Mutating a nanobody against a bacterial pentapeptide repeat-containing protein

Target, a bacterial pentapeptide repeat-containing protein: MFNYFIGLTFLITTSPACAAIYQWFDGDDNGSLWLSNSIVEPYSDLSSEILWWANLENANLHHTNLMFTNLTFANLENANLSSSDLSNANLFNANLENADLAFTNFTGADLQFSDLENANMFYADFTDTNLSNIQNWETSYWLAARYTENTIFPNGMDPTVLGMIELTVPTPGILCMASFSLLLHRRRR

Starting nanobody, numbered sequentially along its chain: QVQLVESGGGSVQAGGSLRLSCAASGTTSSIKYLGWFRQAPGKEREGVAALRRTGGPTYYADSVKGRFTVSLDNAKNTVYLQMNSLKPEDTALYYCAARARVTTSSGRRNWPNYWGQGTQVTVSA

Modelled complex:
Amino acid sequence: MFNYFIGLTFLITTSPACAAIYQWFDGDDNGSLWLSNSIVEPYSDLSSEILWWANLENANLHHTNLMFTNLTFANLENANLSSSDLSNANLFNANLENADLAFTNFTGADLQFSDLENANMFYADFTDTNLSNIQNWETSYWLAARYTENTIFPNGMDPTVLGMIELTVPTPGILCMASFSLLLHRRRR
Amino acid sequence: QVQLVESGGGSVQAGGSLRLSCAASGTTSSIKYLGWFRQAPGKEREGVAALRRTGGPTYYADSVKGRFTVSLDNAKNTVYLQMNSLKPEDTALYYCAARARVTTSSGRRNWPNYWGQGTQVTVSA
């Protein structure tokens, strides 16, 4: 019996990260990737990247830092974005059909007009997120996803019926600021 | 399956205006998004403006917002870029782009990008 998995060694040497390097640009090919100077792979840092119109279909972006990334019109169909940080990212008109968005942070992100058909948002954080005019949200999974009073929903979407959880406590930074204000007030008086 | 042909480029003095046109042909019913990109010499290609073919808000890069207007004539399958208050920094090769949604004979859904050959815009100081 082999004590090593040929598949394990093969998986290490055939990481999707290598394919991702070459898949992000094609100026003249249909369905091809938009070239970036960035590596698209799990656990990578793509924060603030400009990925307009990028083809990220089937990309493995698990645990990826995508804060402030411009993904307008990007194709993320079937992408694994689980546990990624998309806070303040721009996903305007992005295609997220069948994407795995479980545990993903969307705090302050713009998802207007994005397509979420069959996407998984289990436990995702939509704090202060713009979800106006998102498409096909009725087919997607929202259980335990978080939202706040500032989250903007499309007409007809009821987060409570979908099993979403409203966060009524300020973010830790806001709570810390309130604590400082209370301490400062006590000192001055 | 979609062909894009740009026109309307040329040379203009700073402060001038140009209107680019992009005619789409082929399987145009599959087009979902239309837009404009540009590439200056020695720089990466950048998005300029985009819209959804079926309507909705238009989107602009910050560098052109308030000066450029993208519009669509669905009857002619033609997207336009009205460029006002042009600056030397707007000098670039301008590409029309389309994102389509197609279903293959096997039932698989694809999202191909289509690009024009580009039209040169040159803005003199």
């Amino acid at each position: 019996m082999f004590n090593y998995f040929i598949g394990l060694t093969f998986l290490i040497t055939t990481s999707p990260a290598c394919a991702a390097i070459y898949q992000w640009f094609d100026g003249d090919d249909n369905g091809s990737l938009w070239l970036s100077n960035s590596i698209v792979e799990p656990y990578s840092d793509l924060s603030s990247e400009i990925l307009w119109w990028a083809n990220l279909e089937n990309a493995n972006l698990h645990h990826t830092n995508l804060m402030f990334t411009n993904l307008t019109f990007a194709n993320l169909e079937n992408a694994n974005l689980s546990s990624s940080d998309l806070s303040n990212a721009n996903l305007f008109n992005a295609n997220l059909e069948n994407a795995d968005l479980a545990f993903t942070n969307f705090t302050g992100a713009d998802l207007q007009f994005s397509d979420l058909e069959n996407a998984n948002m289990f436990y995702a954080d939509f704090t202060d997120t713009n979800l106006s005019n998102i498409q096909n949200w009725e087919t997607s999974y929202w259980l335990a996803a978080r939202y706040t009073e500032n989250t903007i929903f499309p007409n007809g979407m009821d987060p409570t019926v979908l099993g979403m959880i409203e966060l009524t406590v300020p973010t830790p930074g806001i709570l810390c600021m309130a604590s400082f204000s209370l301490l400062l007030h006590r000192r001055r008086r | 399956q979609v062909q894009l042909v740009e026109s309307g480029g040329g040379s203009v003095q700073a402060g001038g205006s140009l209107r680019l046109s992009c005619a789409a042909s082929g399987t145009t019913s599959s087009i979902k998004y239309l837009g404009w990109f540009r590439q200056a010499p020695g720089k990466e290609r950048e998005g300029v403006a985009a819209l959804r073919r079926t309507g909705g808000p238009t989107y602009y890069a910050d560098s052109v917002k308030g000066r450029f207007t993208v519009s669509l004539d669905n009857a002619k399958n033609t997207v336009y870029l009205q460029m006002n208050s042009l600056k030397p920094e707007d000098t670039a090769l301008y590409y029309c782009a389309a994102r389509a949604r197609v279903t293959t004979s096997s039932g698989r859904r694809n999202w191909p990008n289509y690009w024009g050959q580009g039209t040169q815009v040159t803005v003199s100081a």

All structures and outcomes here are computed predictions, untested by experiment.

1. The first candidate applies Gly35→Ala + Arg99→Lys + Arg109→Ser to the starting design, our baseline. Gly35 (CDR1) grazes target Trp53. In CDR3, Arg99 lies against Trp53 and hydrogen-bonds to the target backbone there and at Phe73, while Arg109 forms salt bridges with target Glu97 and Glu117. On this prediction, the mutations would weaken binding. No reliable pose emerges; serine cannot keep the salt bridges, but any of the three could be responsible.

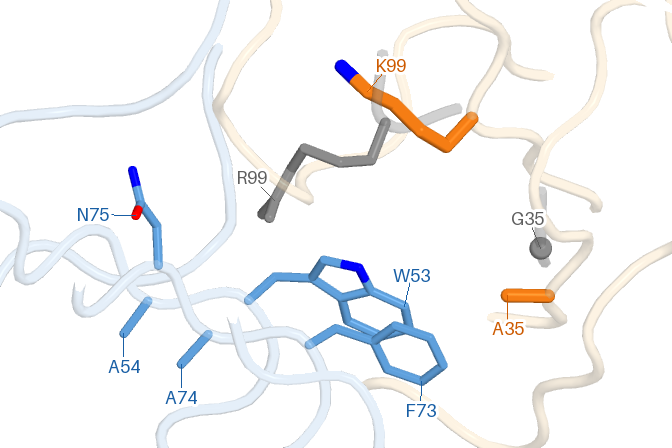
Arg99→Lys and Gly35→Ala near target Trp53 and Phe73, with old side chains gray, new ones orange and target residues blue. Throughout, dashed lines are the polar contacts of just the one model drawn; some don't hold up in repeat predictions, and the text doesn't count them.

2. Next is Pro57→Phe + Ala98→Asn. Pro57 (CDR2) rests on target Phe92 and Phe113, and Ala98 (CDR3) brushes target Trp53. The computed call on binding is unfavorable. The candidate's placement is uncertain; both replacements are larger, so either might crowd its surroundings.

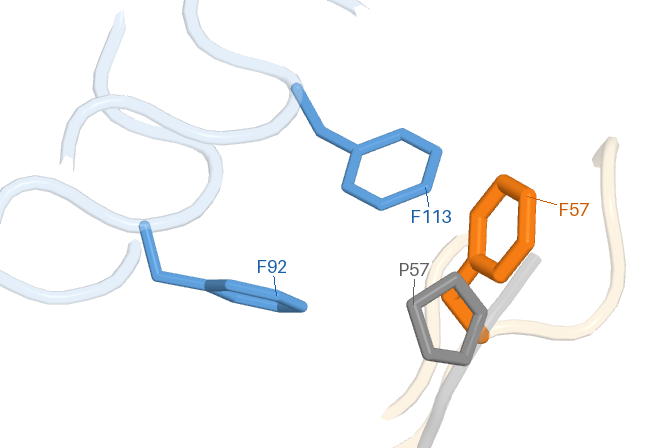
Pro57→Phe, laid onto the earlier pose, beside target Phe92 and Phe113.

3. Lys32→Ser replaces a CDR1 lysine that forms a salt bridge with target Asp115. The target is expected to find this a looser partner. No dependable pose results, plausibly because short, neutral serine gives up the charge pairing.

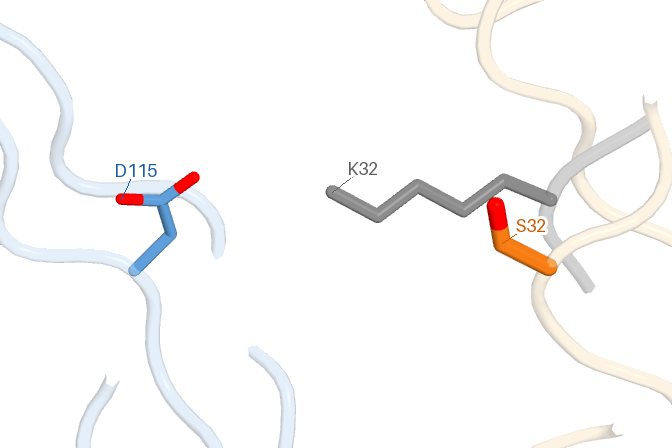
Lys32→Ser beside target Asp115.

4. Ala98→Leu + Arg109→Gly + Tyr114→Phe alters CDR3. Ala98 skims target Trp53, Arg109 pairs with target Glu97 and Glu117, and Tyr114 has no lasting contact. Carrying these, the binder is predicted to attach less firmly. Its position is unresolved. As in candidate 1, losing Arg109's charge is a suspect, though not an isolated one.

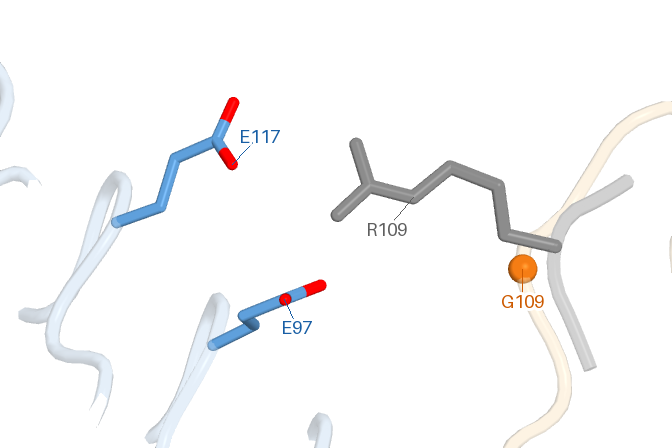
Arg109→Gly beside target Glu97 and Glu117.

5. Tyr33→Pro changes a CDR1 residue that lies against target Trp53, Phe73 and Asn93 and hydrogen-bonds to Asn93's backbone. Applied to the baseline, it disfavors predicted binding. No clear pose remains. Proline cannot donate a hydrogen bond and constrains the backbone, either of which could hurt.

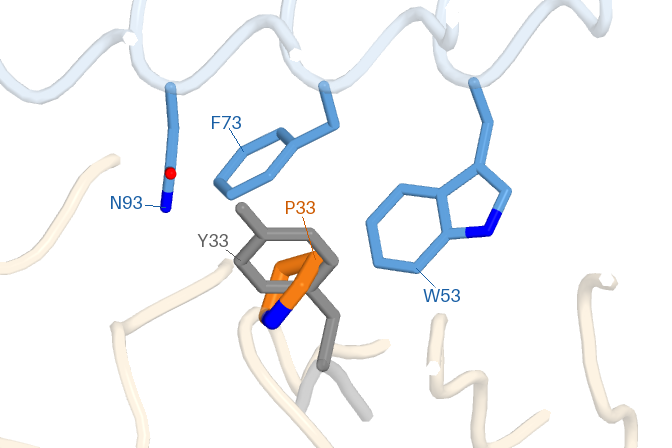
Tyr33→Pro near target Trp53, Phe73 and Asn93.

6. Tyr114→Leu swaps a CDR3 residue with no consistent target contact. On this prediction, binding would be about the same, and the baseline stays. Even this candidate lacks a trustworthy pose, so the starting arrangement may be fragile and its loss says little about any one contact.

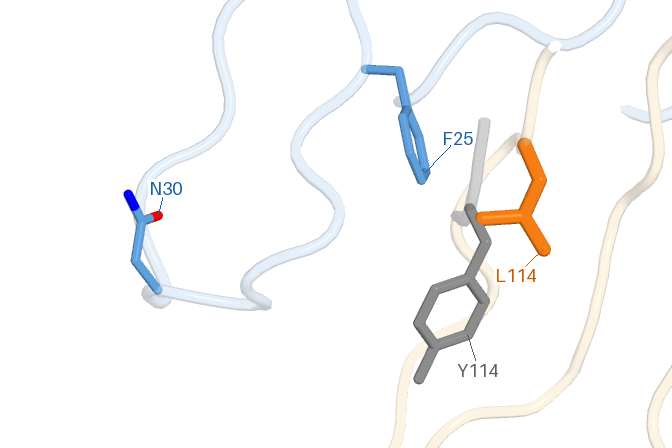
Tyr114→Leu with target Phe25 and Asn30.

7. In Lys32→Val + Tyr59→Leu + Pro112→Gln, Lys32 pairs with target Asp115, and Pro112 (CDR3) makes no steady contact. Tyr59 (CDR2) sits against target Trp52, Thr72 and Phe92 and hydrogen-bonds to Asn90. The modelled effect on binding is unfavorable. The candidate cannot be placed reliably; losing lysine's charge or tyrosine's ring and hydroxyl could each contribute.

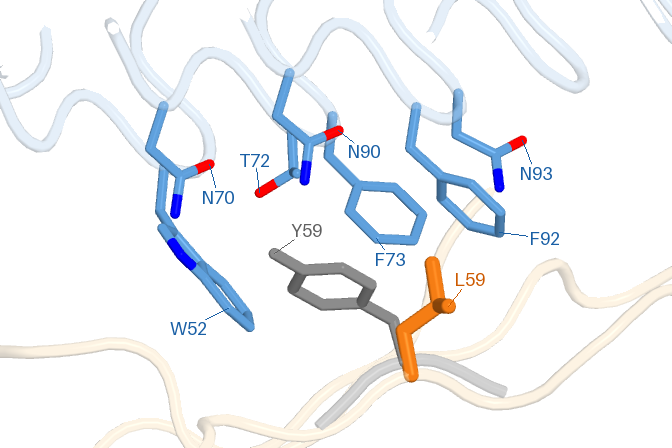
Tyr59→Leu, laid onto the earlier pose, near target Trp52, Thr72, Asn90 and Phe92.

8. Now comes Leu51→Ile + Ala98→Lys + Arg108→Asn. Leu51 (CDR2) and Ala98 lightly touch target Phe73 and Trp53, respectively, and Arg108 (CDR3) forms a salt bridge with target Glu57. With these built in, the target should find the binder a looser partner, by prediction. The pose is again doubtful. Every enlargement of Ala98 so far has fared worse, but always alongside other mutations.

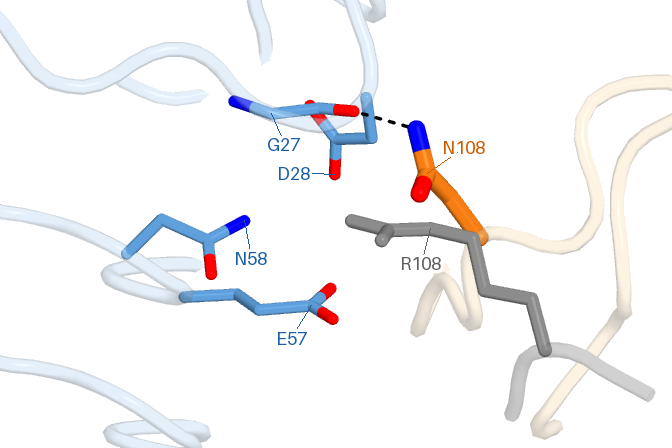
Arg108→Asn near target Asp28 and Glu57.

9. Arg101→Ser replaces a CDR3 arginine that bridges to target Glu97 and Asp115. Carrying it, the binder is expected to attach less firmly. No convincing pose forms. This single mutation suggests that the acidic patch favors a long, positive side chain.

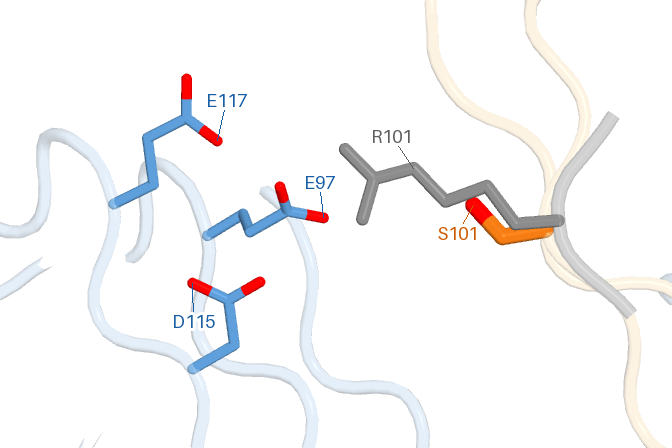
Arg101→Ser, laid onto the earlier pose, near target Glu97, Asp115 and Glu117.

10. Pro57→Ile + Asn110→Ile + Asn113→Asp spans CDR2 and CDR3. Pro57 rests on target Phe92 and Phe113, Asn110 has no regular contact, and binder Asn113 grazes target Gly31, Ser32 and Trp53. Applied to the baseline, the set favors predicted binding and is carried forward. Ile57 keeps both phenylalanine contacts, Ile110 stays clear, Asp113 hydrogen-bonds to Trp53, and binder Arg101 gains a salt bridge with target Glu77. Binder Tyr33 stops packing against target Asn93, and binder Arg52 loses its hold on target Phe113. Isoleucine's fit against the rings or the new hydrogen bond may help, but the credit cannot be divided.

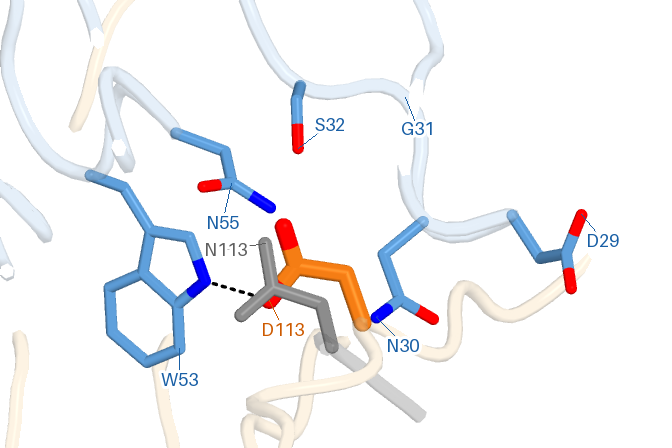
Asn113→Asp near target Gly31, Ser32 and Trp53.

11. Arg109→Tyr + Trp111→Leu changes CDR3. Arg109 now only brushes target Glu57, while Trp111 lies on target Asn75 and hydrogen-bonds to Glu77. On this prediction, the pair would weaken binding. The binder shifts: Tyr109 grazes Glu77 and Leu111 meets target Asn95. Binder Arg108 gains a salt bridge with Glu57, but Arg101 loses its own with Glu77, and framework Phe37 leaves target Trp52. Leucine lacks tryptophan's broad ring and hydrogen-bond donor, which may be part of the cost.

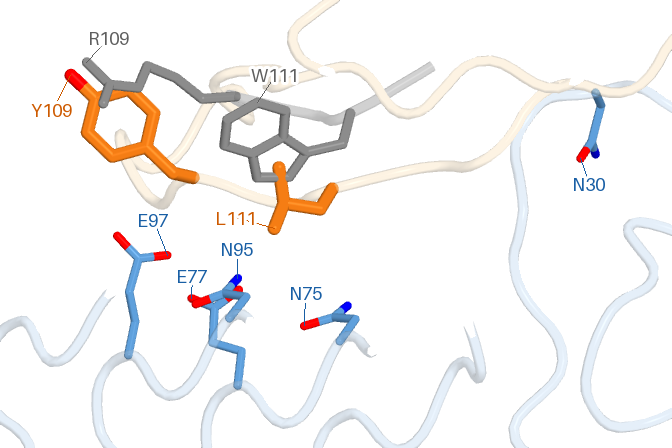
Trp111→Leu and Arg109→Tyr near target Asn75, Glu77 and Asn95.

12. In Tyr33→Asn + Arg99→Lys, Tyr33 lies against target Trp53 and Phe73, and Arg99 rests on Trp53 while hydrogen-bonding to the backbone of both. The computed call on binding is favorable, making this the baseline. Asn33 keeps both ring contacts and adds a hydrogen bond to target Asn93. Lys99 retains the Trp53 interactions but drops the Phe73 bond. The compact amide may suit this spot, though neither mutation is tested alone; Lys99 also appeared in the weaker candidate 1, so context matters.

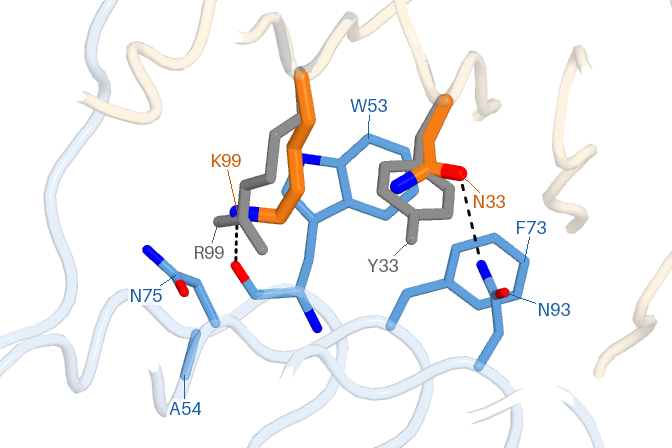
Arg99→Lys and Tyr33→Asn near target Trp53, Phe73 and Asn93, with the old binder laid onto the new pose.

13. Ile57→Leu moves a branch in the side chain resting on target Phe92 and Phe113. The target is predicted to find this a looser partner. Leu57 touches both rings and also target Asn93, but the pose shifts, and binder Arg52 and Ala61 stop packing against target Asn93 and Trp52, respectively. With size and hydrophobicity essentially unchanged, shape is the likely cause.

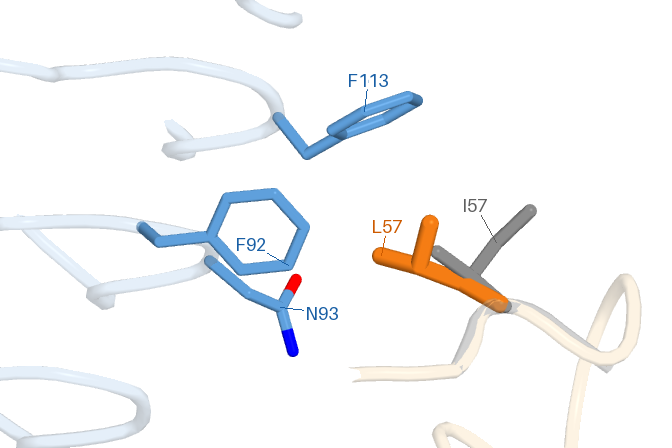
Ile57→Leu near target Phe92, Asn93 and Phe113, with the old binder laid onto the new pose.

14. Leu34→Arg replaces a CDR1 residue that only skims target Trp53. Carrying it, the binder is modelled to attach less firmly. Arg34 makes the same faint contact, and binder Arg52 no longer packs against target Asn93. The contacts explain little; this position usually faces into a nanobody's core, where a charge could be disruptive.

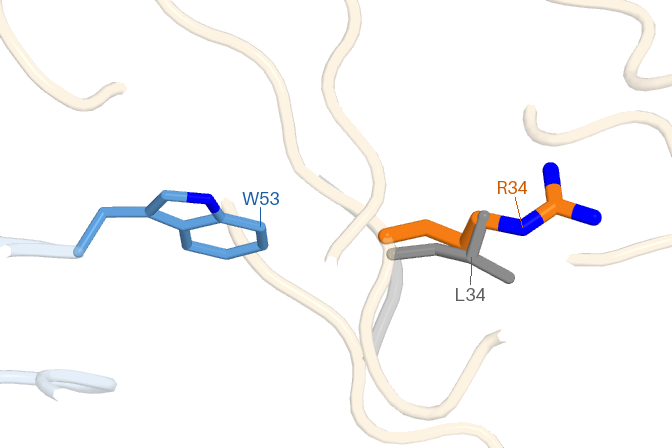
Leu34→Arg near target Trp53.

15. Asn33→Tyr + Ala50→Leu follows. Asn33 contacts target Trp53 and Phe73 and hydrogen-bonds to Asn93; Ala50 (CDR2) nestles against target Trp52 and Phe73. Applied to the baseline, the pair strongly disfavors predicted binding. No credible pose survives. Earlier baselines accommodated Tyr33, so crowding by Leu50 is the likelier cause, although the reversion may contribute.

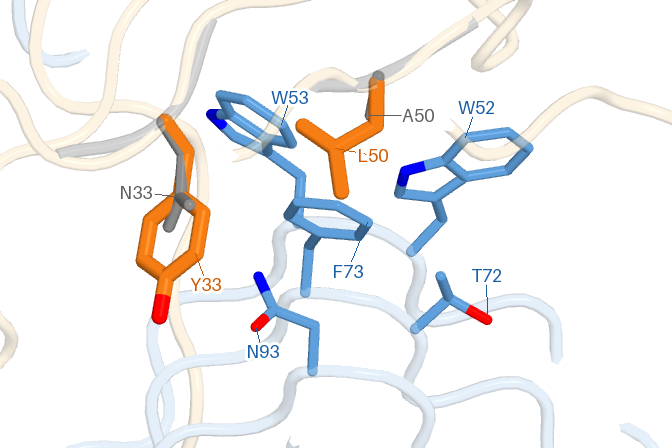
Asn33→Tyr and Ala50→Leu, laid onto the earlier pose, near target Trp52, Trp53, Phe73 and Asn93.

16. Ala50→His + Leu51→Arg changes CDR2 neighbors. Ala50 sits against target Trp52 and Phe73, and Leu51 just reaches Phe73. On this prediction, binding would be far weaker. The binder finds no well-defined position. A second large drop with a bulkier residue 50 suggests little room there, though Arg51 may do its own harm.

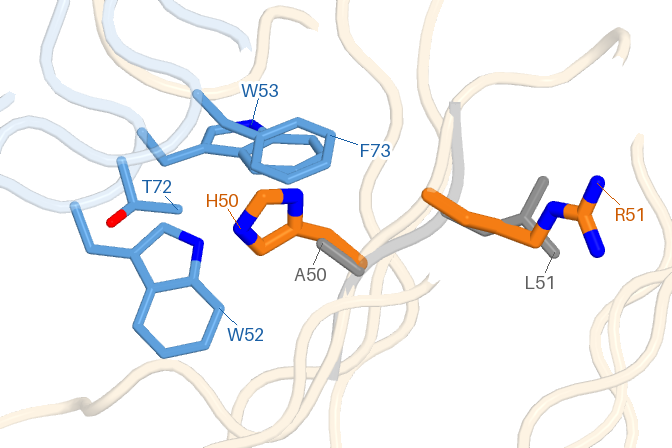
Ala50→His and Leu51→Arg, laid onto the earlier pose, near target Trp52 and Phe73.

17. Pro112→Lys replaces a CDR3 proline with no persistent target contact. The computed call on binding is favorable, and the mutation is kept. Lys112 makes no steady contact either. However, binder Arg52 packs against target Phe113 again, Arg109 forms a salt bridge with target Glu117, and Trp111 switches its hydrogen bond from target Glu77 to Glu97. The benefit seems indirect: the loop may settle differently without proline, or the added positive charge may suit the acidic target.

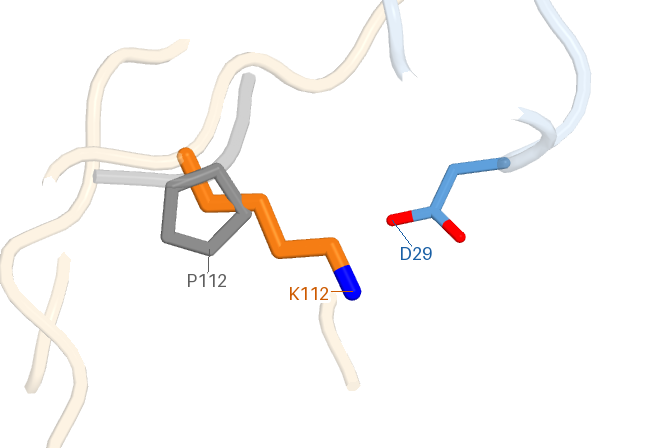
Pro112→Lys with target Asp29.

Candidate 17 is the best design overall, with a confidently modelled interface and far better predicted binding than the start. It carries Tyr33→Asn + Pro57→Ile + Arg99→Lys + Asn110→Ile + Pro112→Lys + Asn113→Asp.

Final sequence: QVQLVESGGGSVQAGGSLRLSCAASGTTSSIKNLGWFRQAPGKEREGVAALRRTGGITYYADSVKGRFTVSLDNAKNTVYLQMNSLKPEDTALYYCAAKARVTTSSGRRIWKDYWGQGTQVTVSA

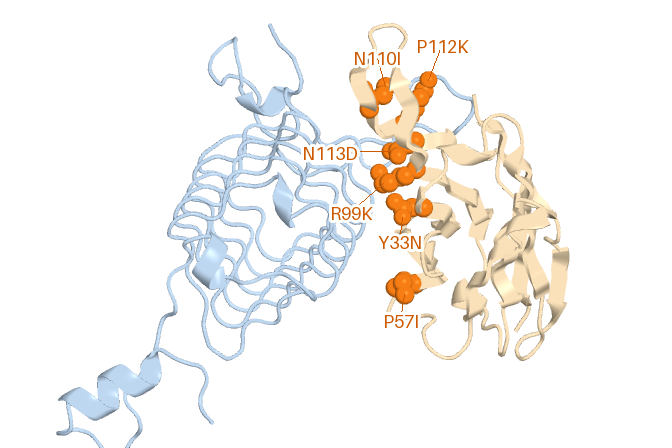
The final complex, with the target pale blue, the binder pale orange and side chains that differ from the start as orange spheres.

The predictions favor a binder that fits closely around the target's aromatic loop residues. Target Trp52, Trp53 and Phe73 suit a small Ala50, flanked by Asn33, Tyr59 and Lys99, which also hydrogen-bond to target Asn93, Asn90 and the Trp53 backbone, respectively. Target Phe92 and Phe113 favor isoleucine over leucine at binder position 57, with binder Arg52 alongside. The framework contributes too: Phe37, Arg45 and Trp115 cover target Trp24.

The target's acidic patch appears to want long, positive side chains, with binder Arg101 reaching Glu77 and Arg109 reaching Glu117, plus a large hydrogen-bonding ring, Trp111, at Glu97. Lysine is favored over proline at binder position 112 despite making no steady contact. The predictions argue against serine at 32 or 101 and proline at 33, each tested on the starting design, and against arginine at 34. They also warn against bulk at 50 and, more tentatively, at 98, both tested only in combination.